# Design review: a helical minibinder against the methyltransferase RlmB

A phenylalanine on one of the target's helices marks this site, with a glutamate next to it and several loops close by. The target is the 23S rRNA (guanosine(2251)-2'-O)-methyltransferase RlmB from Flavobacteriales, possibly a single domain of it.

Target sequence: MLKQLNVYGIRPVLELLNSDKEIDTIFLQKDIKSNWCDEITKHSKEHGIALKRVPKHKLNRLTKKIHQGVIAITSHIKYQHFENLLNATFEKGEFPLFLLLDRITDVRNFGSICRSAETMGAHGIIIPNKESAQINEIAIKASSGAINNINICRSNNLEKTIILAKNSGLSVIACTEKSEKNIYDINFQKPSIIVIGSEKNGISTKIISLCDEIGKIPVFGKTTSLNASVAAGIILYEQNRQTLINLKTS

Starting binder: MITKEEFREEAREAFEEFRKFVRKARSASGEERERLFKRLDEKRIEMYEKYIELARAYLESLRQ

This is the structural model for those sequences.
């Protein structure tokens, strides 16, 4: 696990961008227009780094030091490249299993999902650059450290990532309370991405339109929805149950 | 009867055949590219079916 650092100021952030350190997030003051803003924005887009344009007062809450309109936060983890990871998985003769998180922003839910995915043998988790949980000490604690053992991939466009996966042989499976089909009637015996959506907003319409299978977890109580991390655990178990759990060990 | 190692190797080969087909389709042009991409779903299903067959054979080997 890498040490997370806060880097403040134009020159220190530019030097960080030229280093080998992983960058989790860059906060950029929204009202500044300068060549260095354009350089940072271009670099962030090229490398899939989350860039957030924020008002000055939000930067002032992050540090008492002079930030000159920019703060970068290094990552606790080294992010992986999805296509490279997928290819390596196939080359080992392993049955690819990935989670894709659409609008999971709660850090405790994210950590718990990482824990379930790692223990159940998923090969990686795909998160978007926006509307995702910050990977911080709370997320790491909630994962019981499993974040260090599972591959986490960033995507600047979840739709394009899904299309790449489908063209590579993966089936895209979503869980939503609004499906008429039960999750246990979905065939998980194929290389898969399992899509997990937010508890409040579910899975975005565009991502649903790309899914090959959509199912629900049947519930029988007065409470009609499950915590997102619990739902992920149930789906991962059903996938393991169908795909012969011994096939995931190496 | 197949071992875990034999299962993994045959699975890897099935996956590689599909990946070779995808690479061929991506590198082709004109009518050949269109024809190959039209068959992509068929090739995916062939890969799935081979994998399932191998998995069942391996599980049966564990029962013995």
């Amino acid at each position: 696990m890498l040490k997370q650092l806060n880097v403040y100021g134009i020159r220190p952030v530019l030097e960080l961008l030229n280093s080998d350190k992983e960058i989790d997030t860059i906060f950029l003051q929204k009202d500044i227009k300068s060549n260095w803003c354009d350089e940072i924005t271009k670099h962030s887009k090229e490398h899939g780094i989350a860039l957030k344009r924020v008002p000055k007062h939000k930067l002032n809450r992050l540090t008492k030091k002079i930030h000159q309109g920019v703060i970068a936060i290094t990552s606790h983890i080294k992010y992986q490249h999805f296509e490279n990871l997928l290819n390596a998985t196939f080359e080992k003769g392993e049955f690819p299993l990935f989670l894709l998180l659409d609008r999971i922003t709660d850090v405790r839910n994210f950590g718990s999902i990482c824990r379930s995915a790692e223990t159940m043998g998923a090969h990686g988790i795909i998160i978007p650059n926006k509307e995702s949980a910050q990977i911080n000490e709370i997320a790491i604690k909630a994962s019981s450290g499993a974040i260090n053992n599972i591959n986490i991939c960033r995507s600047n466009n979840l739709e394009k990532t899904i299309i790449l996966a489908k063209n590579s042989g993966l089936s895209v499976i979503a869980c939503t309370e609004k499906s008429e089909k039960n999750i246990y009637d979905i065939n998980f015996q194929k290389p898969s991405i399992i899509v997990i959506g937010s508890e409040k907003n579910g899975i975005s319409t565009k991502i649903i339109s790309l899914c090959d299978e959509i199912g629900k977890i049947p519930v029988f109580g007065k409470t009609t929805s499950l915590n997102a991390s619990v739902a992920a655990g149930i789906i991962l178990y059903e996938q393991n149950r169908q795909t012969l759990i011994n096939l995931k060990t190496s | 009867m197949i071992t875990k190692e034999e299962f993994r190797e045959e699975a890897r080969e099935a996956f590689e055949e599909f990946r070779k087909f995808v690479r061929k389709a991506r590198s082709a042009s004109g009518e050949e590219r269109e024809r190959l991409f039209k068959r992509l779903d068929e090739k995916r299903i062939e890969m799935y079916e081979k994998y399932i067959e191998l998995a069942r054979a391996y599980l049966e080997s564990l029962r013995q």

All structures and outcomes here are computed, not measured, and real binding may differ.

The binder has 64 residues, so every higher number below belongs to the target. At the start, its first helix sets Phe15 and Arg19 against target Phe90, while its second lays Arg44, Met47 and Tyr48 over target Gly169.

## Arg19Lys

For the Arg19Lys variant, binding to the target probably deteriorates. In the first helix, Arg19 rests against target Phe90 and forms a salt bridge with Glu91. With lysine, the binder cannot be placed reliably. Since the charge is preserved, arginine's reach or flat guanidinium group may be what matters. Arg19 stays.

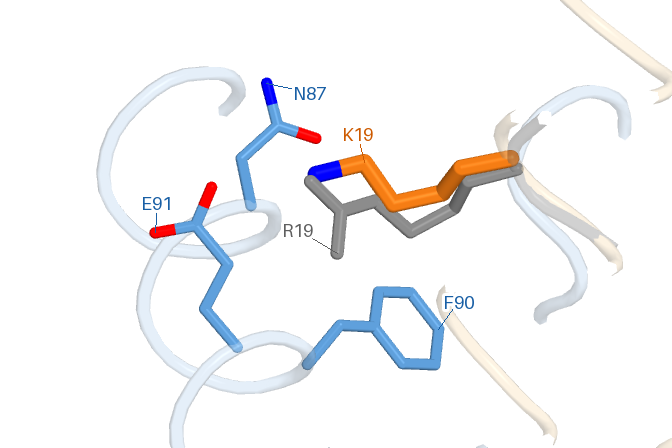
Arg19Lys overlaid on the earlier pose, with the old side chain gray, the new one orange, and target Asn87, Phe90 and Glu91 blue. Each close-up shows one of several predicted models, with close polar atoms joined by dashes; the description keeps to bonds found in a majority of the models.

## Phe7Tyr

Versus the starting design, the Phe7Tyr variant is probably a much stronger binder. Phe7, early in the first helix, touches target Leu247, whereas tyrosine lies against Phe95 and Ile245 in a shifted pose. Binder Lys4 gains a hydrogen bond to the Ile245 backbone and Arg8 reaches Gly93, although Phe15 leaves Gly93 and Arg19 leaves Phe90.

The added hydroxyl has no evident bonding partner, so the benefit may come from how the whole helix settles. Tyr7 is carried forward.

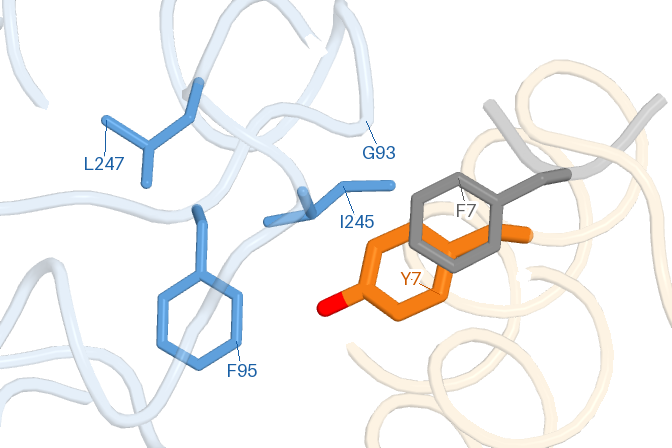
Phe7Tyr with target Gly93, Phe95, Ile245 and Leu247.

## Tyr7Leu + Phe15Tyr

After Tyr7Leu + Phe15Tyr, predicted binding deteriorates sharply. Leu7 keeps neither of tyrosine's contacts with target Phe95 and Ile245, the pose moves, and binder Lys4 lets go of Ile245. Tyr15 stays on target Phe90 and adds a hydrogen bond to Asn87. Losing the ring at position 7 is a plausible cause, though this variant cannot separate the two mutations. Neither is kept.

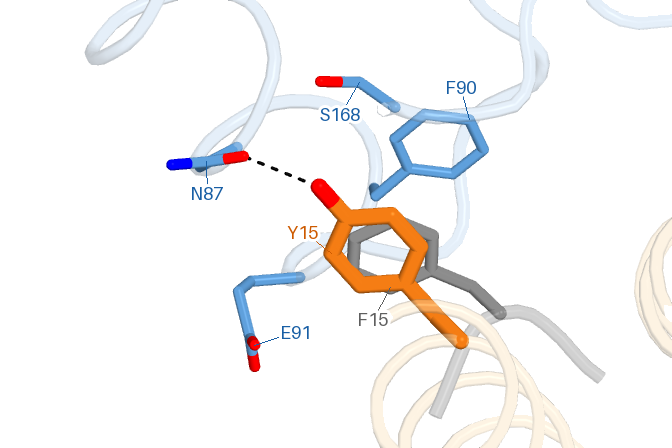
Phe15Tyr with target Asn87, Phe90, Glu91 and Ser168.

## Lys4Met + Phe15Asp

For binding to the target, Lys4Met + Phe15Asp is predicted to be very harmful. Beforehand, Lys4 leans on target Ile245 and bonds to its backbone, and Phe15 covers Phe90. The variant has no trustworthy pose. Methionine lacks lysine's hydrogen-bond donor and aspartate is a poor partner for an aromatic face, so either could be responsible. Both are dropped.

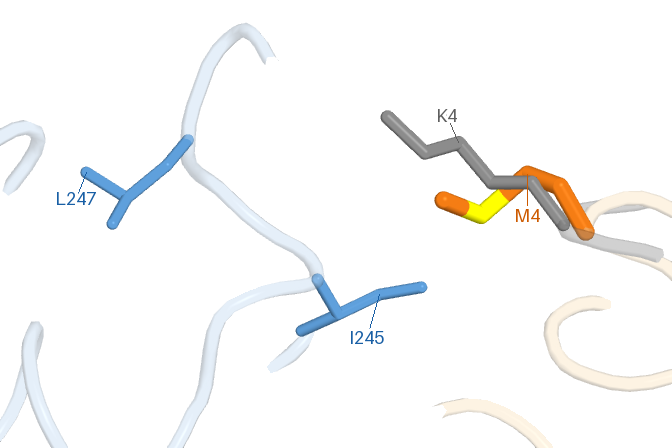
Lys4Met overlaid on the earlier pose, beside target Ile245 and Leu247.

## Arg12Ala + Tyr48Ile

For the Arg12Ala + Tyr48Ile variant, binding probably falls steeply. Arg12 lies along target Glu91 and Lys92 and bonds to the Lys92 backbone. Tyr48, in the second helix, bonds to the target backbone at Gly169, Leu170 and Ser171 and contacts Lys190 and Pro191. The variant's placement is uncertain, but neither new side chain can form hydrogen bonds, which may loosen both helices. The pair is discarded.

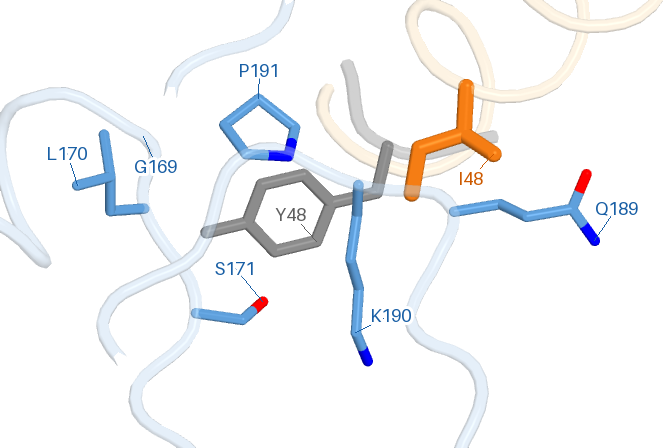
Tyr48Ile with target Gly169 to Ser171 and Gln189 to Pro191.

## Glu16Arg

Versus the best design so far, the Glu16Arg variant is probably the stronger binder. Glu16, in the first helix, has no lasting contact with the target. Arginine forms a salt bridge with target Glu91, and the binder's neighbouring Phe15 now touches that glutamate too. Offering a long, positive side chain to an acidic residue likely explains the gain. Arg16 joins Tyr7 in the design.

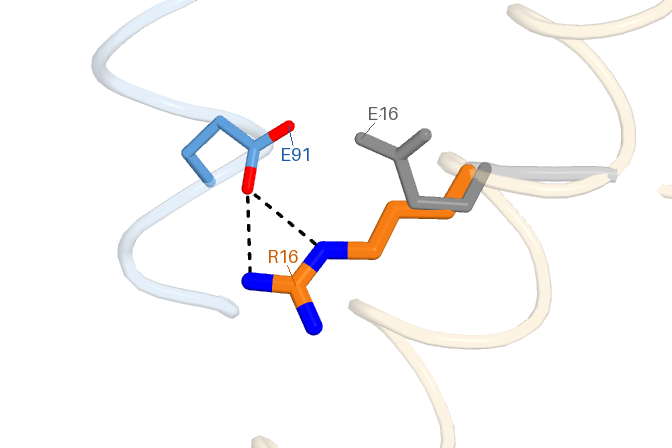
Glu16Arg with target Glu91.

## Ile52Leu

After Ile52Leu, modelled binding becomes far weaker. Ile52, in the second helix, fits against target Asn187 and Gln189, and its backbone bonds to that of Gln189. Leucine retains only the packing against Gln189. Farther away, binder Tyr7 loses Phe95 and Ile245, and Phe15 loses Glu91. The two side chains are isomers, so branching close to the backbone may help seat the binder. Ile52 stays.

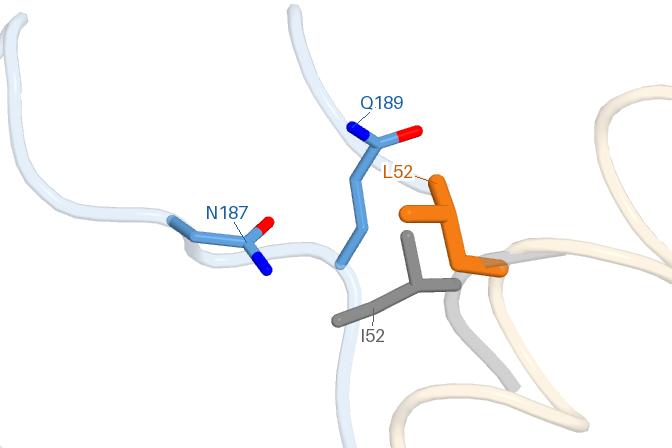
Ile52Leu with target Asn187 and Gln189.

## Phe15Gln + Arg16Lys + Arg44Ser + Tyr51Trp

Together, Phe15Gln + Arg16Lys + Arg44Ser + Tyr51Trp are expected to harm binding severely. The binder adopts a different pose. Gln15 still meets target Phe90, now also touching Gly93 and bonding to the Glu94 backbone, but Lys16 makes no bridge to Glu91.

In the second helix, Ser44 touches only target Lys190, giving up arginine's salt bridge with Asp212, its bond to the Leu170 backbone and its contacts with Lys166 and Gly169. Trp51 sits on Phe95, where tyrosine met Phe90 and Pro191. No single mutation can be blamed, and none is kept.

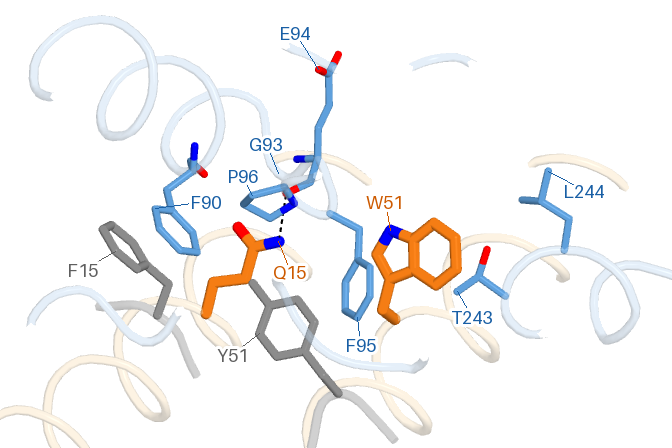
Phe15Gln and Tyr51Trp with target Phe90, Gly93 to Pro96, Thr243 and Leu244.

## Phe15His + Leu59Gln

For the Phe15His + Leu59Gln variant, binding probably stays about the same. His15 remains on target Phe90 and exchanges the Glu91 contact for a hydrogen bond to the Ser168 backbone. Late in the second helix, Gln59 bonds to the backbone of target Gln242 and Thr243, replacing leucine's packing against Thr243 and Leu244. Binder Met47 comes off Phe90. New polar contacts may simply balance lost packing, and the design is left as it was.

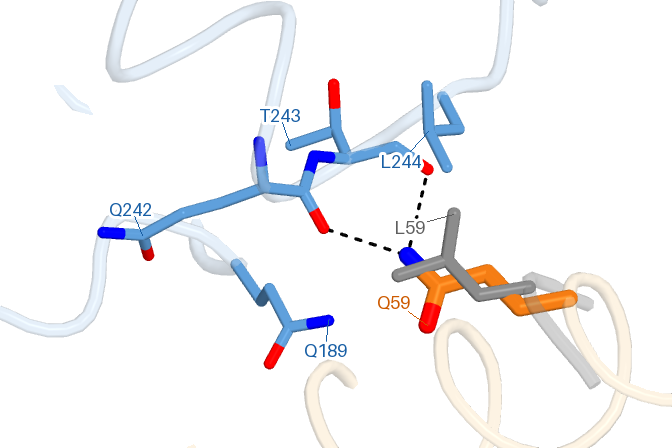
Leu59Gln with target Gln189, Gln242, Thr243 and Leu244.

## Phe15Met

Versus the best design so far, the Phe15Met variant is probably the weaker binder. Methionine still reaches target Phe90 but touches Gly169 in place of Glu91. Binder Arg19 gains a hydrogen bond to Asn87, while Tyr7, Arg12 and Met47 lose their packing against Ile245, Lys92 and Phe90, respectively. A flexible chain seems to support this region less well than a flat ring. The mutation is dropped.

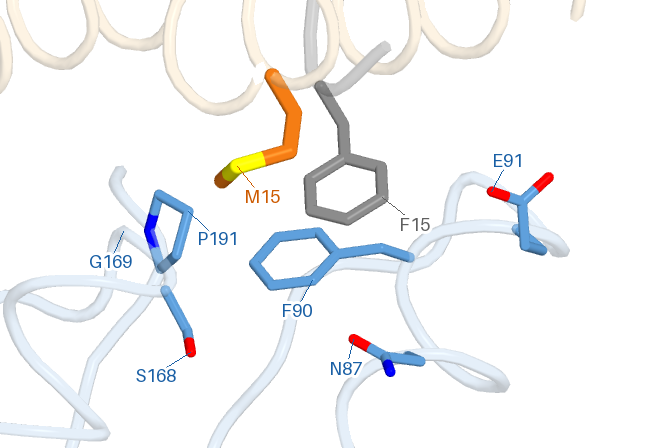
Phe15Met with target residues including Asn87, Phe90, Glu91 and Gly169.

## Lys4Glu + Tyr7Phe + Ile45Pro + Ala55Leu

After Lys4Glu + Tyr7Phe + Ile45Pro + Ala55Leu, computed binding deteriorates. The pose shifts, and positions 4 and 7, which both held target Ile245, no longer make stable contact. Leu55 meets target Leu247, whereas alanine met Gln189. Position 45 has no steady partner either way, though proline could distort the second helix. The individual effects cannot be separated, and the set is discarded.

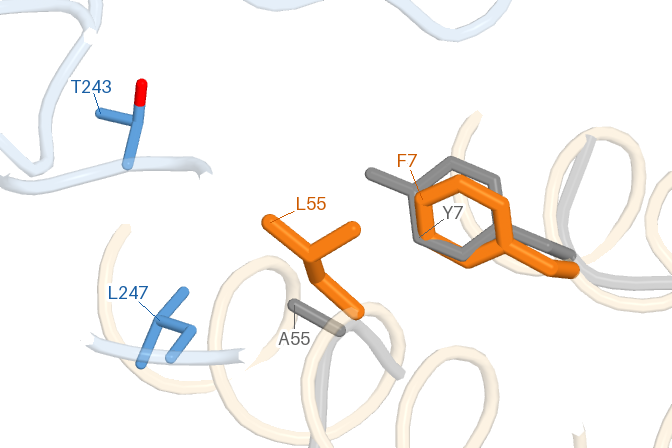
Ala55Leu and Tyr7Phe near target Thr243 and Leu247, with the old binder overlaid on the new pose.

## Phe15His + Tyr48His

For binding to the target, Phe15His + Tyr48His is predicted to be beneficial. His15 again combines contact with target Phe90 and a bond to the Ser168 backbone, and binder Arg19 gains a bond to the Asn167 backbone. His48 keeps tyrosine's bond to Gly169 and its packing against Ser171 and Lys190, but loses the other backbone bonds. Binder Tyr7 and Tyr58 leave Ile245.

With these losses, the contacts do not readily explain the gain. His15 gave no net change alongside Gln59, which hints at a role for His48 without isolating it. Both histidines are carried forward.

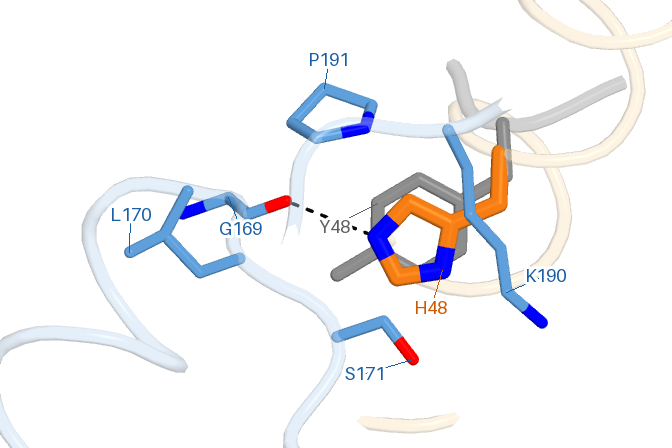
Tyr48His with target Gly169, Leu170, Ser171, Lys190 and Pro191.

## His15Leu

For the His15Leu variant, binding probably deteriorates a great deal. Leucine cannot keep histidine's bond to the target Ser168 backbone, and in a shifted pose it lies against Phe90, Gly93, Glu94 and Phe95. Binder Arg12 loses its bond to Lys92, and Phe18 leaves Asn167. Taken with the methionine result, this suggests that position 15 needs an aromatic ring more than general hydrophobicity. Leucine is not adopted.

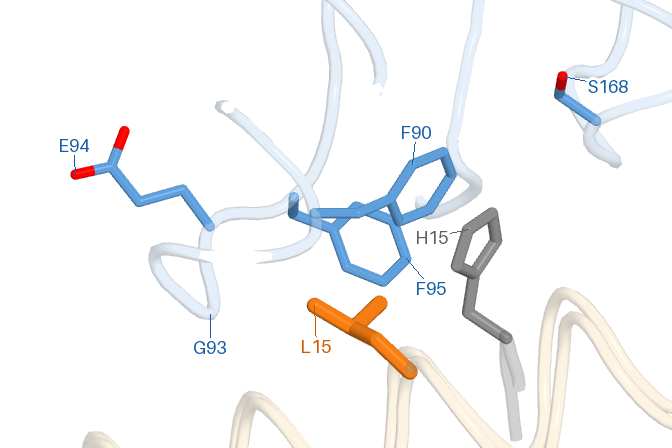
His15Leu with target Phe90, Gly93, Glu94, Phe95 and Ser168.

## His15Tyr + Val22Ser + Ala55Asn + Leu59Gln

Versus the best design so far, the His15Tyr + Val22Ser + Ala55Asn + Leu59Gln variant is probably the stronger binder. Tyr15 trades the bond to target Ser168 for one to Asn87 and rests on Phe90 and Glu91. Ser22 bonds to the backbone of Asn167, a residue that valine only grazed. Asn55 adds a backbone bond at Gln189 to alanine's packing there, and Gln59 leaves Leu244 to bond to the backbone of Gln242 and Thr243.

Elsewhere, binder Tyr7 regains Ile245, Arg26 pairs with Glu83, and Arg19 moves from Asn167 and Ser168 to Glu91. Polar side chains appear to suit the accessible target backbone, but the credit belongs to the group. All four are carried forward.

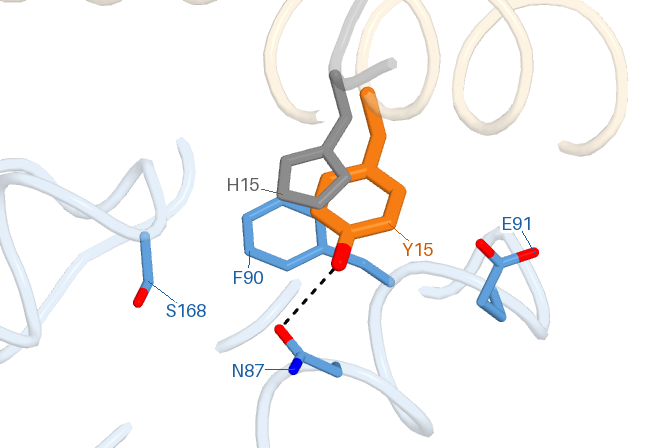
His15Tyr with target Asn87, Phe90, Glu91 and Ser168.

## Arg26Glu

After Arg26Glu, predicted binding remains comparable. Arg26, late in the first helix, forms a salt bridge with target Glu83 and bonds to the Asn167 backbone. Glutamate loses both and puts a like charge near Glu83, and binder Arg19 loses its bridge to Glu91. The contacts do not explain why this costs so little. Arg26 stays.

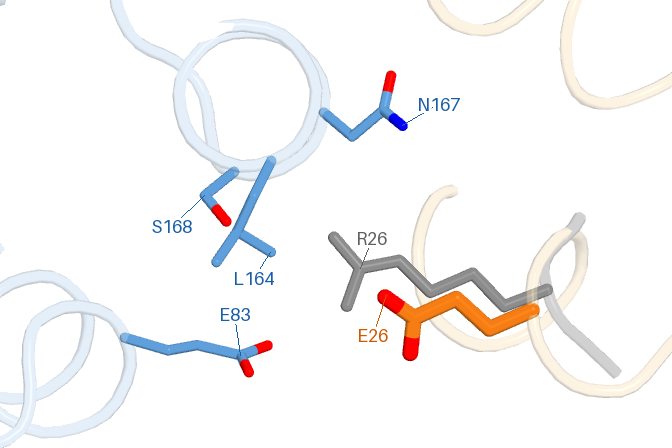
Arg26Glu with target Glu83, Leu164, Asn167 and Ser168.

## Ile52Val

For binding to the target, Ile52Val is expected to be inconsequential. The shorter side chain keeps target Gln189 and loses Asn187. Leucine also lost Asn187, in an earlier design, and fared far worse, so that contact alone is unlikely to be decisive. The beta branching shared by valine and isoleucine fits both results better. Ile52 is retained.

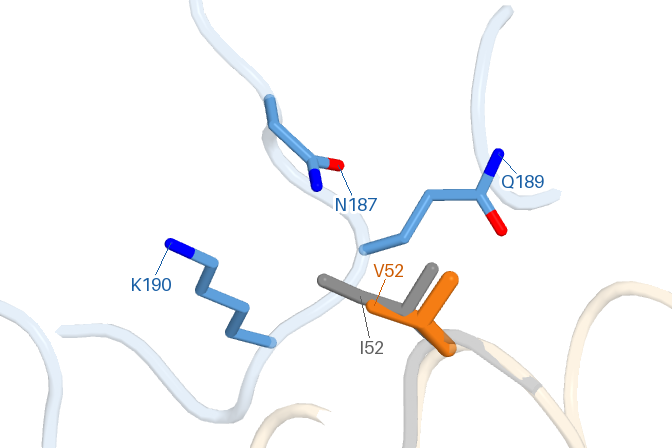
Ile52Val with target Asn187, Gln189 and Lys190.

## Leu40Ile

For the Leu40Ile variant, binding probably persists unchanged. Either side chain at this second-helix position rests against target Asn167, while binder Ile52 exchanges Asn187 for Lys190. This contact seems tolerant of either branching pattern. Leu40 stays.

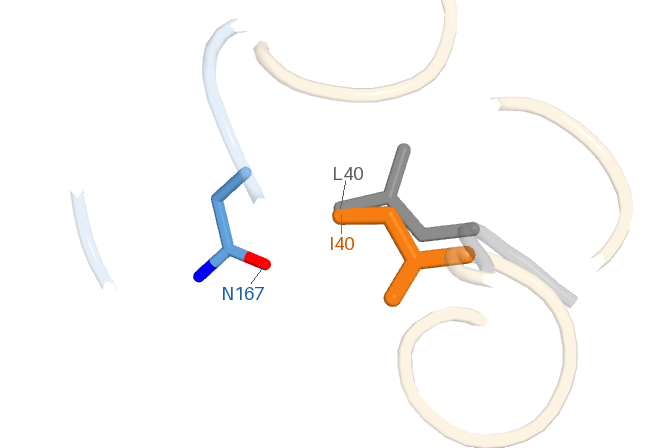
Leu40Ile with target Asn167.

## The resulting design

The best design overall is the starting binder with Phe7Tyr + Phe15Tyr + Glu16Arg + Val22Ser + Tyr48His + Ala55Asn + Leu59Gln. It is predicted to bind far better than the start, and its interface is modelled with confidence.

Final sequence: MITKEEYREEAREAYREFRKFSRKARSASGEERERLFKRLDEKRIEMHEKYIELNRAYQESLRQ

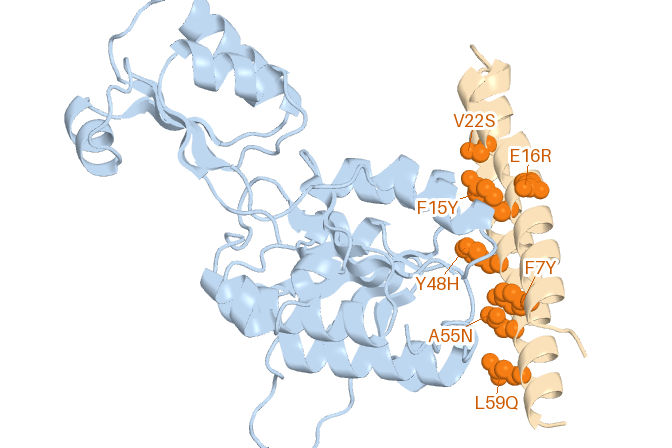
The whole final complex, with the target pale blue, the binder pale orange, and side chains that differ from the start as orange spheres.

## What this target wants from a binder

On the binder's first helix, the predictions favor an aromatic ring at position 15 against target Phe90. Phenylalanine, histidine and tyrosine each appear there in a leading design. Single mutations also support tyrosine at 7, near target Phe95 and Ile245, and arginine at 16 and 19, facing Glu91.

On the second helix, they favor a beta-branched residue at 52 against target Gln189. Evidence from combined mutations is less direct, but it points to a hydrogen-bonding ring at 48 beside target Gly169 and to keeping Arg12 and Arg44. Ser22, Asn55 and Gln59, which all bond to target backbone, are favored as a set with Tyr15.

The clearest things to avoid are methionine or leucine at 15, leucine at 52 and lysine at 19, conservative as some of these look. Every variant that gives up Tyr7 is also predicted to bind more weakly, though each carries other mutations. There is more freedom in glutamate at 26, isoleucine at 40 and valine at 52, each of which leaves predicted binding about the same.